# Minibinder variants against YacL

The target is the UPF0231 protein YacL from Salmonella gallinarum.

Target sequence: MDYEFLRDVTGGVKVRMSMGHEVVGHWFNEEVKDNLSLLDEVEQAARTVKGSERSWQRAGHEYTIWMDGEEVMIRANQLDFSGDEMEEGMSYYDEESLSLCGMEDFLRVVAAYREFVSKA

Starting binder: GKALIAFYKGQVAYFRGEVRQSKRDLRQAERDGAPRAERERRLRRFIHFIQIFWQNIVDLRKAKADYRASQ

Computed backbone of the complex, before any changes:
């Protein structure tokens, strides 16, 4: 899973992810931004679920992050139809609204993001 | 019951494997410089399996909750 960090003209940090993981970048850009306490919560949750059958999730304003001991999923809230069944052969999500990545890969991006943000 | 929980645990494990394989297939197409149409097909397949994986996670949670309520 490849990633790139950019600063916009206001100094705001933007994350761009490789194909298939675009929504991970969107989660950083829309939910994290300069709120590093969210990353503390996510890293704590990662330690809690590691080596267990537990899972954890947190709904943000636009995206929900979910994780178990192995993977991290990010889903767009607008397409999360509670109580609806998915029809066979239909796809309600695309690459801009859903992704799954390995826990180790995700935590590597989190660490890299913290490092990038810490540099003035 | 317990049989339903075991079924969805199996489904979750199976589709986790399909997600991982479809991701590998997508990355292989990228490394090989495959045509855009092929890369897009593999991307859609990757996302599709994530949806199925998630549906089975939801179903497993429901099966566990129903079992606990019956105890």

All structures and outcomes here are computed, with each verdict resting on a score for the predicted interface and none on an experiment.

## I47H and H48V

How does the starting binder, the first parent, respond to I47H and H48V in helix 2?

Result: The predicted effect is strongly negative. I47 lies against target Y93, D94, E95 and L98, whereas H47 touches G20 and E95 and hydrogen-bonds to the L98 backbone. Position 48 hardly engages the target either way, so lost hydrophobic packing at 47 is the likelier cause.

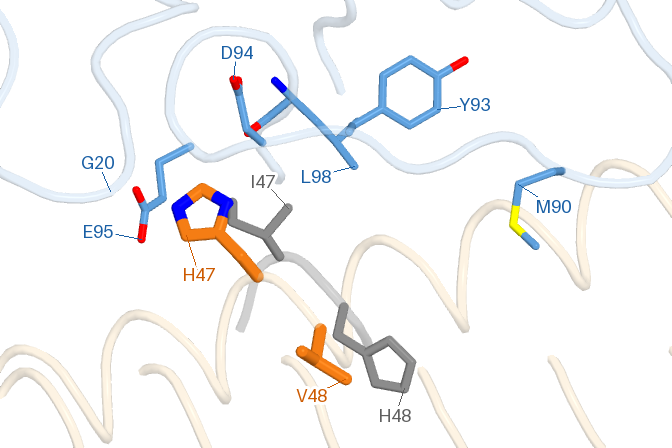
I47H and H48V, with old side chains gray, new ones orange, and target G20, M90, Y93, D94, E95 and L98 blue. Only one of the repeated predictions is pictured each time, with dashes for its possible hydrogen bonds; a bond that most other predictions lack is treated as absent in the text.

## R16K

What does R16K do in helix 1?

Result: Predicted affinity decreases sharply. R16 forms salt bridges with an acidic patch on the target, D68, E70 and E71, and the lysine candidate cannot be placed reliably. Since the charge is kept, this parent probably depends on arginine's reach and broad guanidinium group.

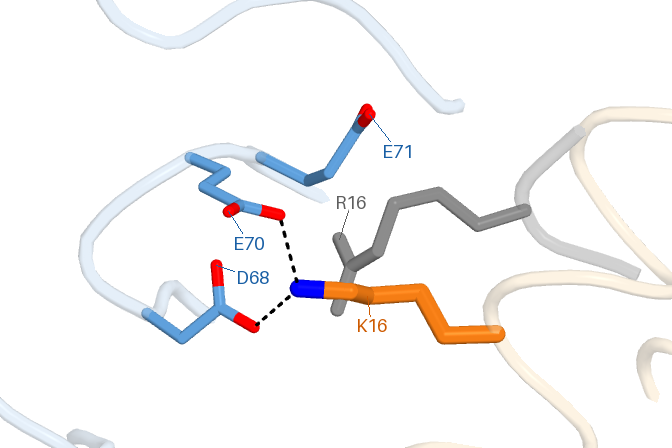
R16K beside target D68, E70 and E71.

## R16N

How does R16N compare with the parent?

Result: It is far inferior by the score, again without a dependable pose. Short, neutral asparagine cannot reproduce arginine's salt bridges, which plausibly explains the loss.

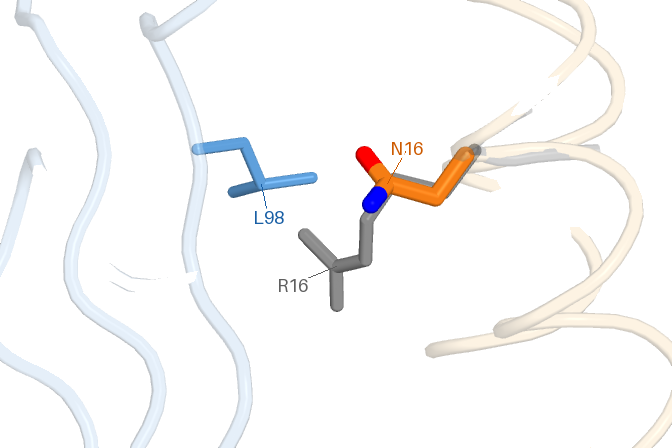
R16N with target L98, the old binder overlaid on the new pose.

## Q51A

What follows from Q51A in helix 2?

Result: The candidate comes out slightly ahead in the prediction and becomes the parent. Q51 touches target M86, S91 and Y93 and hydrogen-bonds to S91 and the Y92 backbone, while alanine only grazes M90, Y93 and L98. These reduced contacts do not explain the gain.

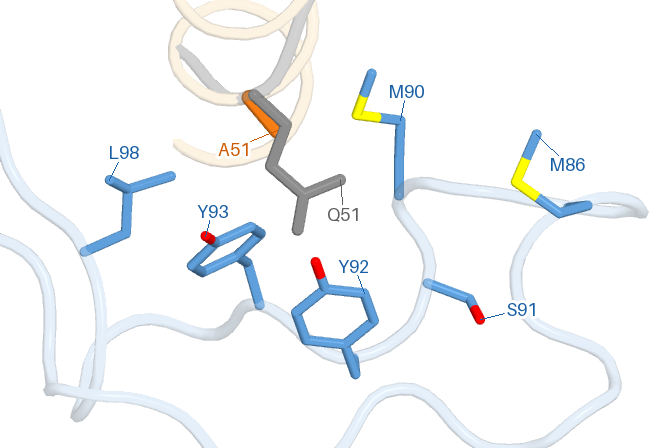
Q51A among target M86, M90, S91, Y92, Y93 and L98.

## I50S and I57K

What happens when helix 2 takes I50S and I57K?

Result: Predicted affinity increases greatly, and both changes carry forward. I57 rests on target W66, whereas K57 forms salt bridges with D68, E70 and E71. The smaller S50 keeps target L100 but leaves L98 and S99. The pose shifts, and binder R16 releases target D68. Charge pairing at 57 is a likely contributor, though neither change is tested alone.

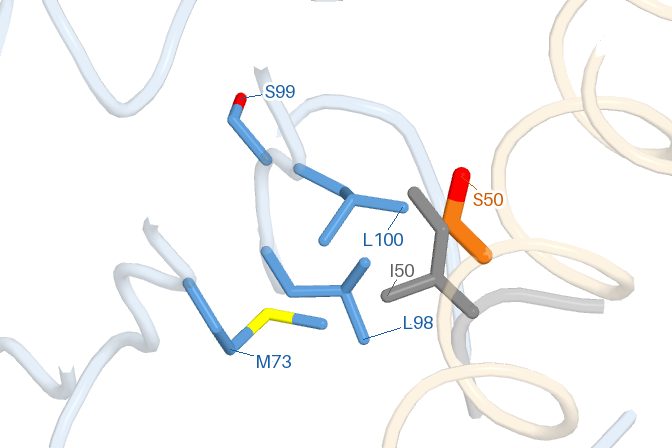
I50S near target M73, L98, S99 and L100.

## K23E and F53Y

Where do K23E in helix 1 and F53Y in helix 2 leave the design?

Result: The pair is predicted to be neutral, so the parent stays. E23 hydrogen-bonds to target H21, which K23 only brushes. Y53 retains phenylalanine's packing against target E71 and L100 and adds a hydrogen bond to E71. The new bonds may merely repay the cost of displacing water.

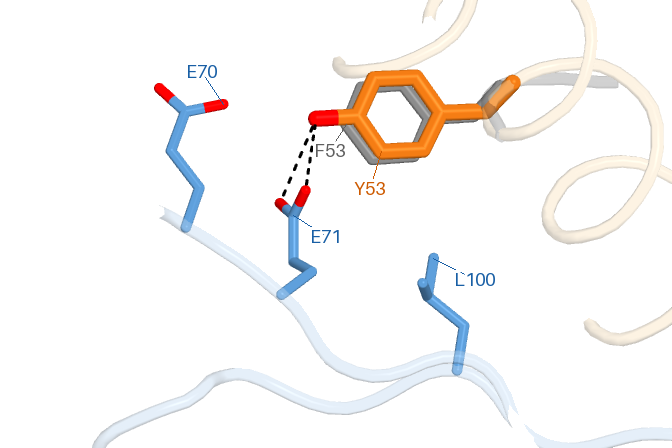
F53Y beside target E70, E71 and L100.

## H48F and K57H

What is the effect of H48F with K57H?

Result: The combination is predicted to be highly deleterious, and its placement is uncertain. In the parent, H48 only skims target M90, while K57 pairs with the acidic patch. Replacing that lysine with a shorter, mostly uncharged histidine is the more probable cause.

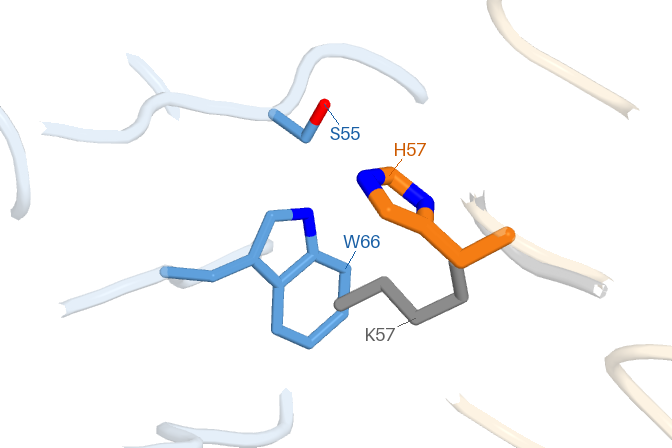
K57H with target S55 and W66, the old binder superimposed on the new pose.

## F46L and W54L

How do F46L and W54L fare in helix 2?

Result: They come out far behind in the prediction, with no trustworthy pose. F46 covers target G20 and H21, and W54 spreads across W66, M67, D68, E71, M73 and L100. Leucine presumably offers too little surface, at one site or both.

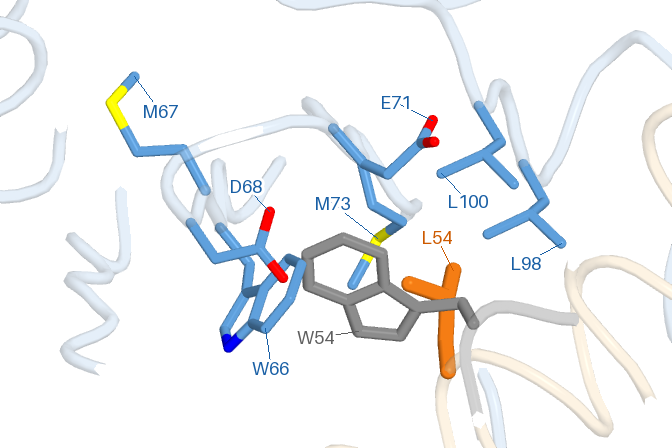
W54L with target W66, M67, D68, E71, M73 and L100.

## R16K and L43N

What does R16K do alongside L43N in helix 2?

Result: The candidate is about level by the score and is not kept. L43 touches target M19 and E95; N43 keeps M19 and hydrogen-bonds to E22 and the G20 backbone. K16 holds target E70 but loses E71. Lysine may now be tolerated at 16 because binder K57 also serves the acidic patch.

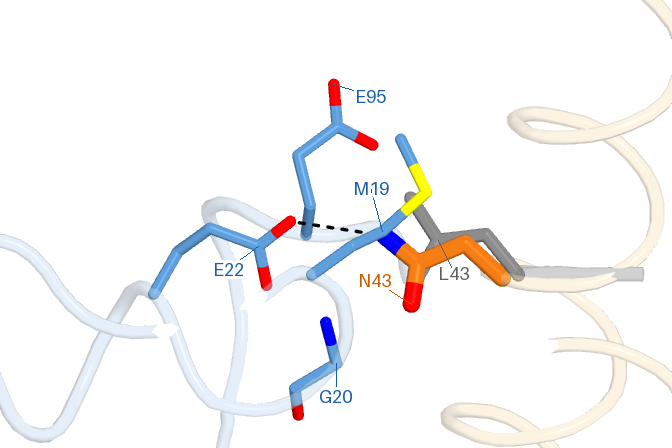
L43N near target M19, G20, E22 and E95.

## L43N and W54I

How does L43N perform with W54I?

Result: The predicted effect is negative. N43 makes the same contacts as in the previous candidate, which points toward W54I. Isoleucine keeps target W66, M73 and L100 and adds F81, but gives up M67, D68 and E71. Hydrophobicity alone seems unable to replace a broad ring.

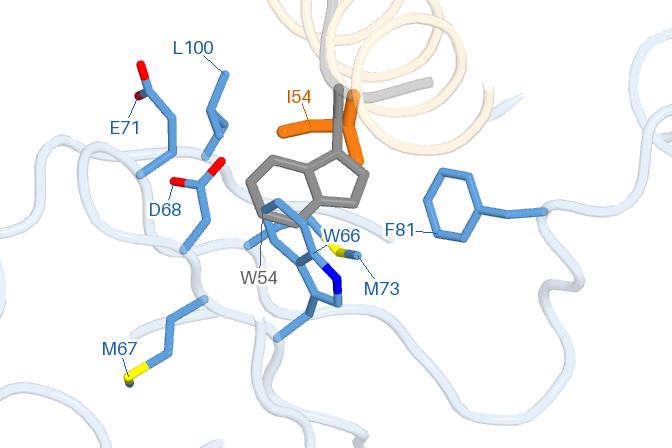
W54I among target W66, M67, D68, E71, M73, F81 and L100.

## R16K and L43S

What comes of pairing R16K with L43S?

Result: This candidate is slightly superior by the score and becomes the parent. K16 again keeps target E70 without E71. S43 stays on target M19, leaves E95 and hydrogen-bonds to the G20 backbone, while binder R44 gains a salt bridge with target E95. Only position 43 differs from the R16K and L43N candidate, suggesting that the smaller serine fits this loop a little better than asparagine.

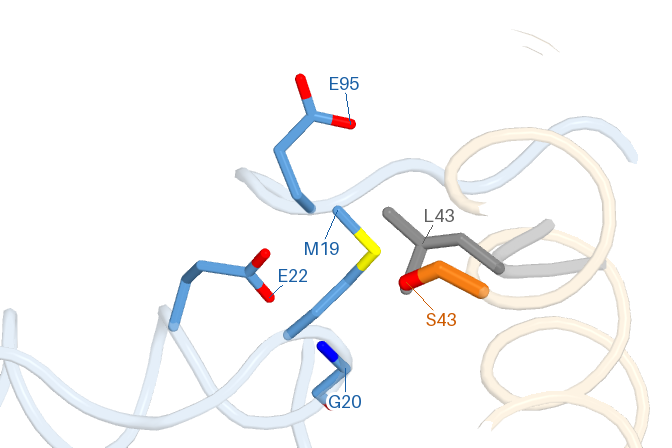
L43S near target M19, G20, E22 and E95.

## H48N and W54Y

How does the parent respond to H48N and W54Y?

Result: Predicted affinity hardly moves, and neither change is kept. H48 rests on target S91; N48 hydrogen-bonds to it and to the Y92 and Y93 backbone. Y54 covers less than tryptophan but retains target W66 and M73 and hydrogen-bonds to R75. An aromatic ring may suffice at 54, although N48 could be offsetting a loss.

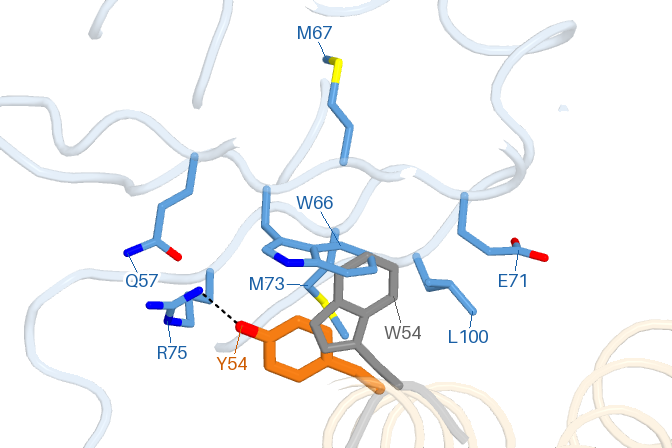
W54Y with target W66, M73, R75 and their neighbours.

## K16R and I47L

What happens with K16R and I47L together?

Result: The prediction is close to a tie, leaving the parent in place. R16 recovers the salt bridge to target E71. L47 keeps target Y93, D94 and L98 and trades E95 for G20. Binder S43 loses its backbone hydrogen bond and R44 its salt bridge, so gains and losses may cancel.

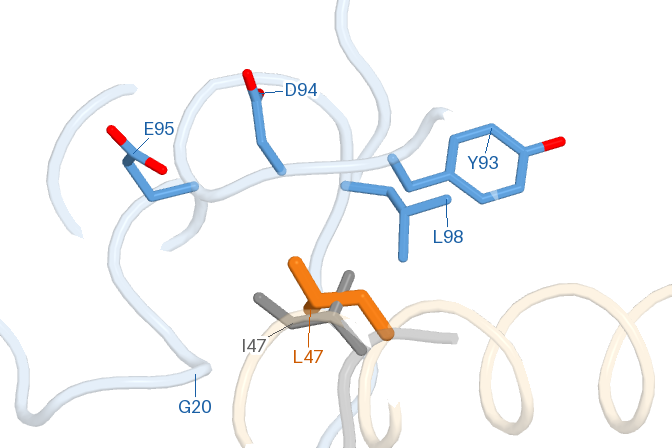
I47L beside target G20, Y93, D94, E95 and L98.

## I47L

What does I47L do alone?

Result: It is predicted to be neutral and is not adopted. Leucine makes the same trade of target E95 for G20, so either aliphatic side chain appears to suit this site. Comparison with the previous candidate also implies that K16R adds little here.

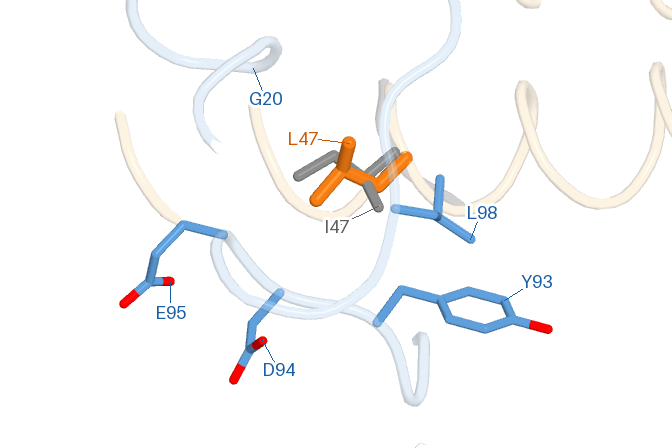
I47L with target G20, Y93, D94, E95 and L98.

## E40K and R42A

How do E40K and R42A in helix 2 affect the design?

Result: The predicted effect is negligible, and the parent stands. E40 only brushes target M19, while K40 forms a salt bridge with E95. Binder R44 loses its own bridge to that glutamate, so one cation apparently replaces another. Neither residue at 42 has a lasting target contact.

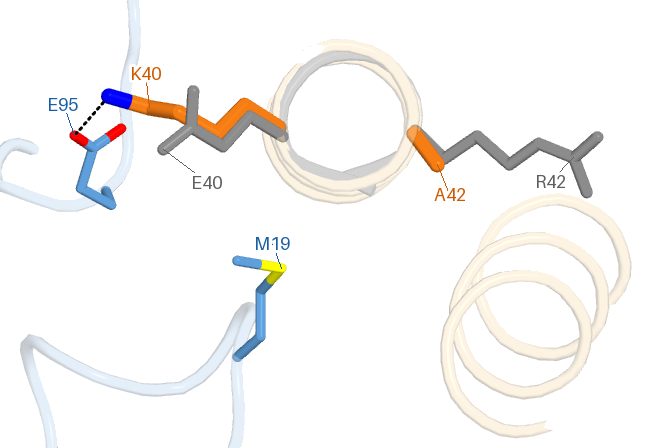
E40K and R42A with target M19 and E95.

## R42A

What does R42A do by itself?

Result: Predicted affinity is about the same, and the change is not retained. Neither arginine nor alanine engages the target steadily, consistent with a position that contributes little to the interface.

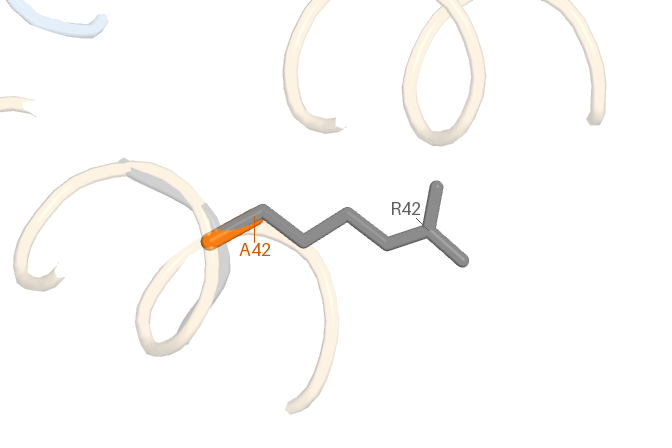
R42A, with no target residue near enough to be drawn.

## K16R and F46H

Where does K16R with F46H rank?

Result: It comes out roughly even with the parent, which is kept. R16, like K16, pairs with target E70. H46 only grazes target G20, H21 and L100, whereas F46 sits against G20 and H21. New hydrogen bonds from binder H48 to the target backbone at M90 and Y93 may compensate.

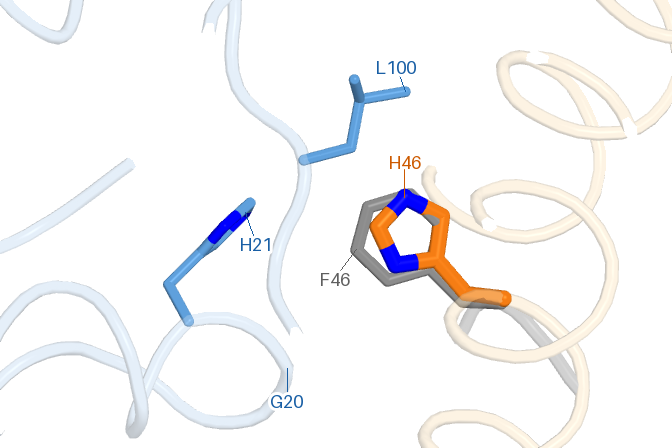
F46H near target G20, H21 and L100.

## R16K, L43S, I50S, Q51A and I57K

The best design overall carries these five changes. It comes out far ahead of the start in the prediction, with a confidently modelled interface.

Final binder: GKALIAFYKGQVAYFKGEVRQSKRDLRQAERDGAPRAERERRSRRFIHFSAIFWQNKVDLRKAKADYRASQ

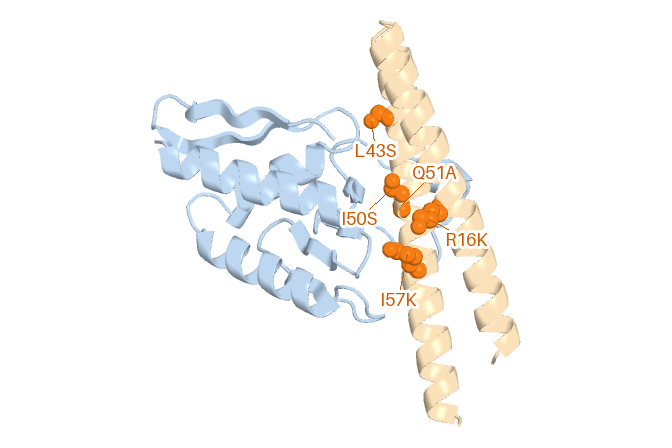
The final complex, with the target pale blue, the binder pale orange and side chains that differ from the start as orange spheres.

## What YacL wants from a binder

The predictions favor positive charge facing target D68, E70 and E71. The largest gain comes with lysine at binder position 57, introduced together with serine at 50. In candidates carrying that pair, position 16 accepts lysine or arginine; in the starting binder, it needs arginine.

Beside this patch, the predictions favor a large aromatic residue at binder position 54, over target W66 and M73, and isoleucine or leucine at 47, against target Y93 and L98. Binder position 53 accepts phenylalanine or tyrosine, and 46 phenylalanine or histidine, though each alternative appears only with a second change. Small residues bring slight predicted gains: alanine at 51, and serine at 43 alongside K16.

The changes to avoid, each judged from a paired candidate, are histidine at 47 or 57, an aliphatic residue at 54, and possibly leucine at 46. Extra hydrogen bonds, or a salt bridge that only displaces another, do not reliably raise predicted affinity.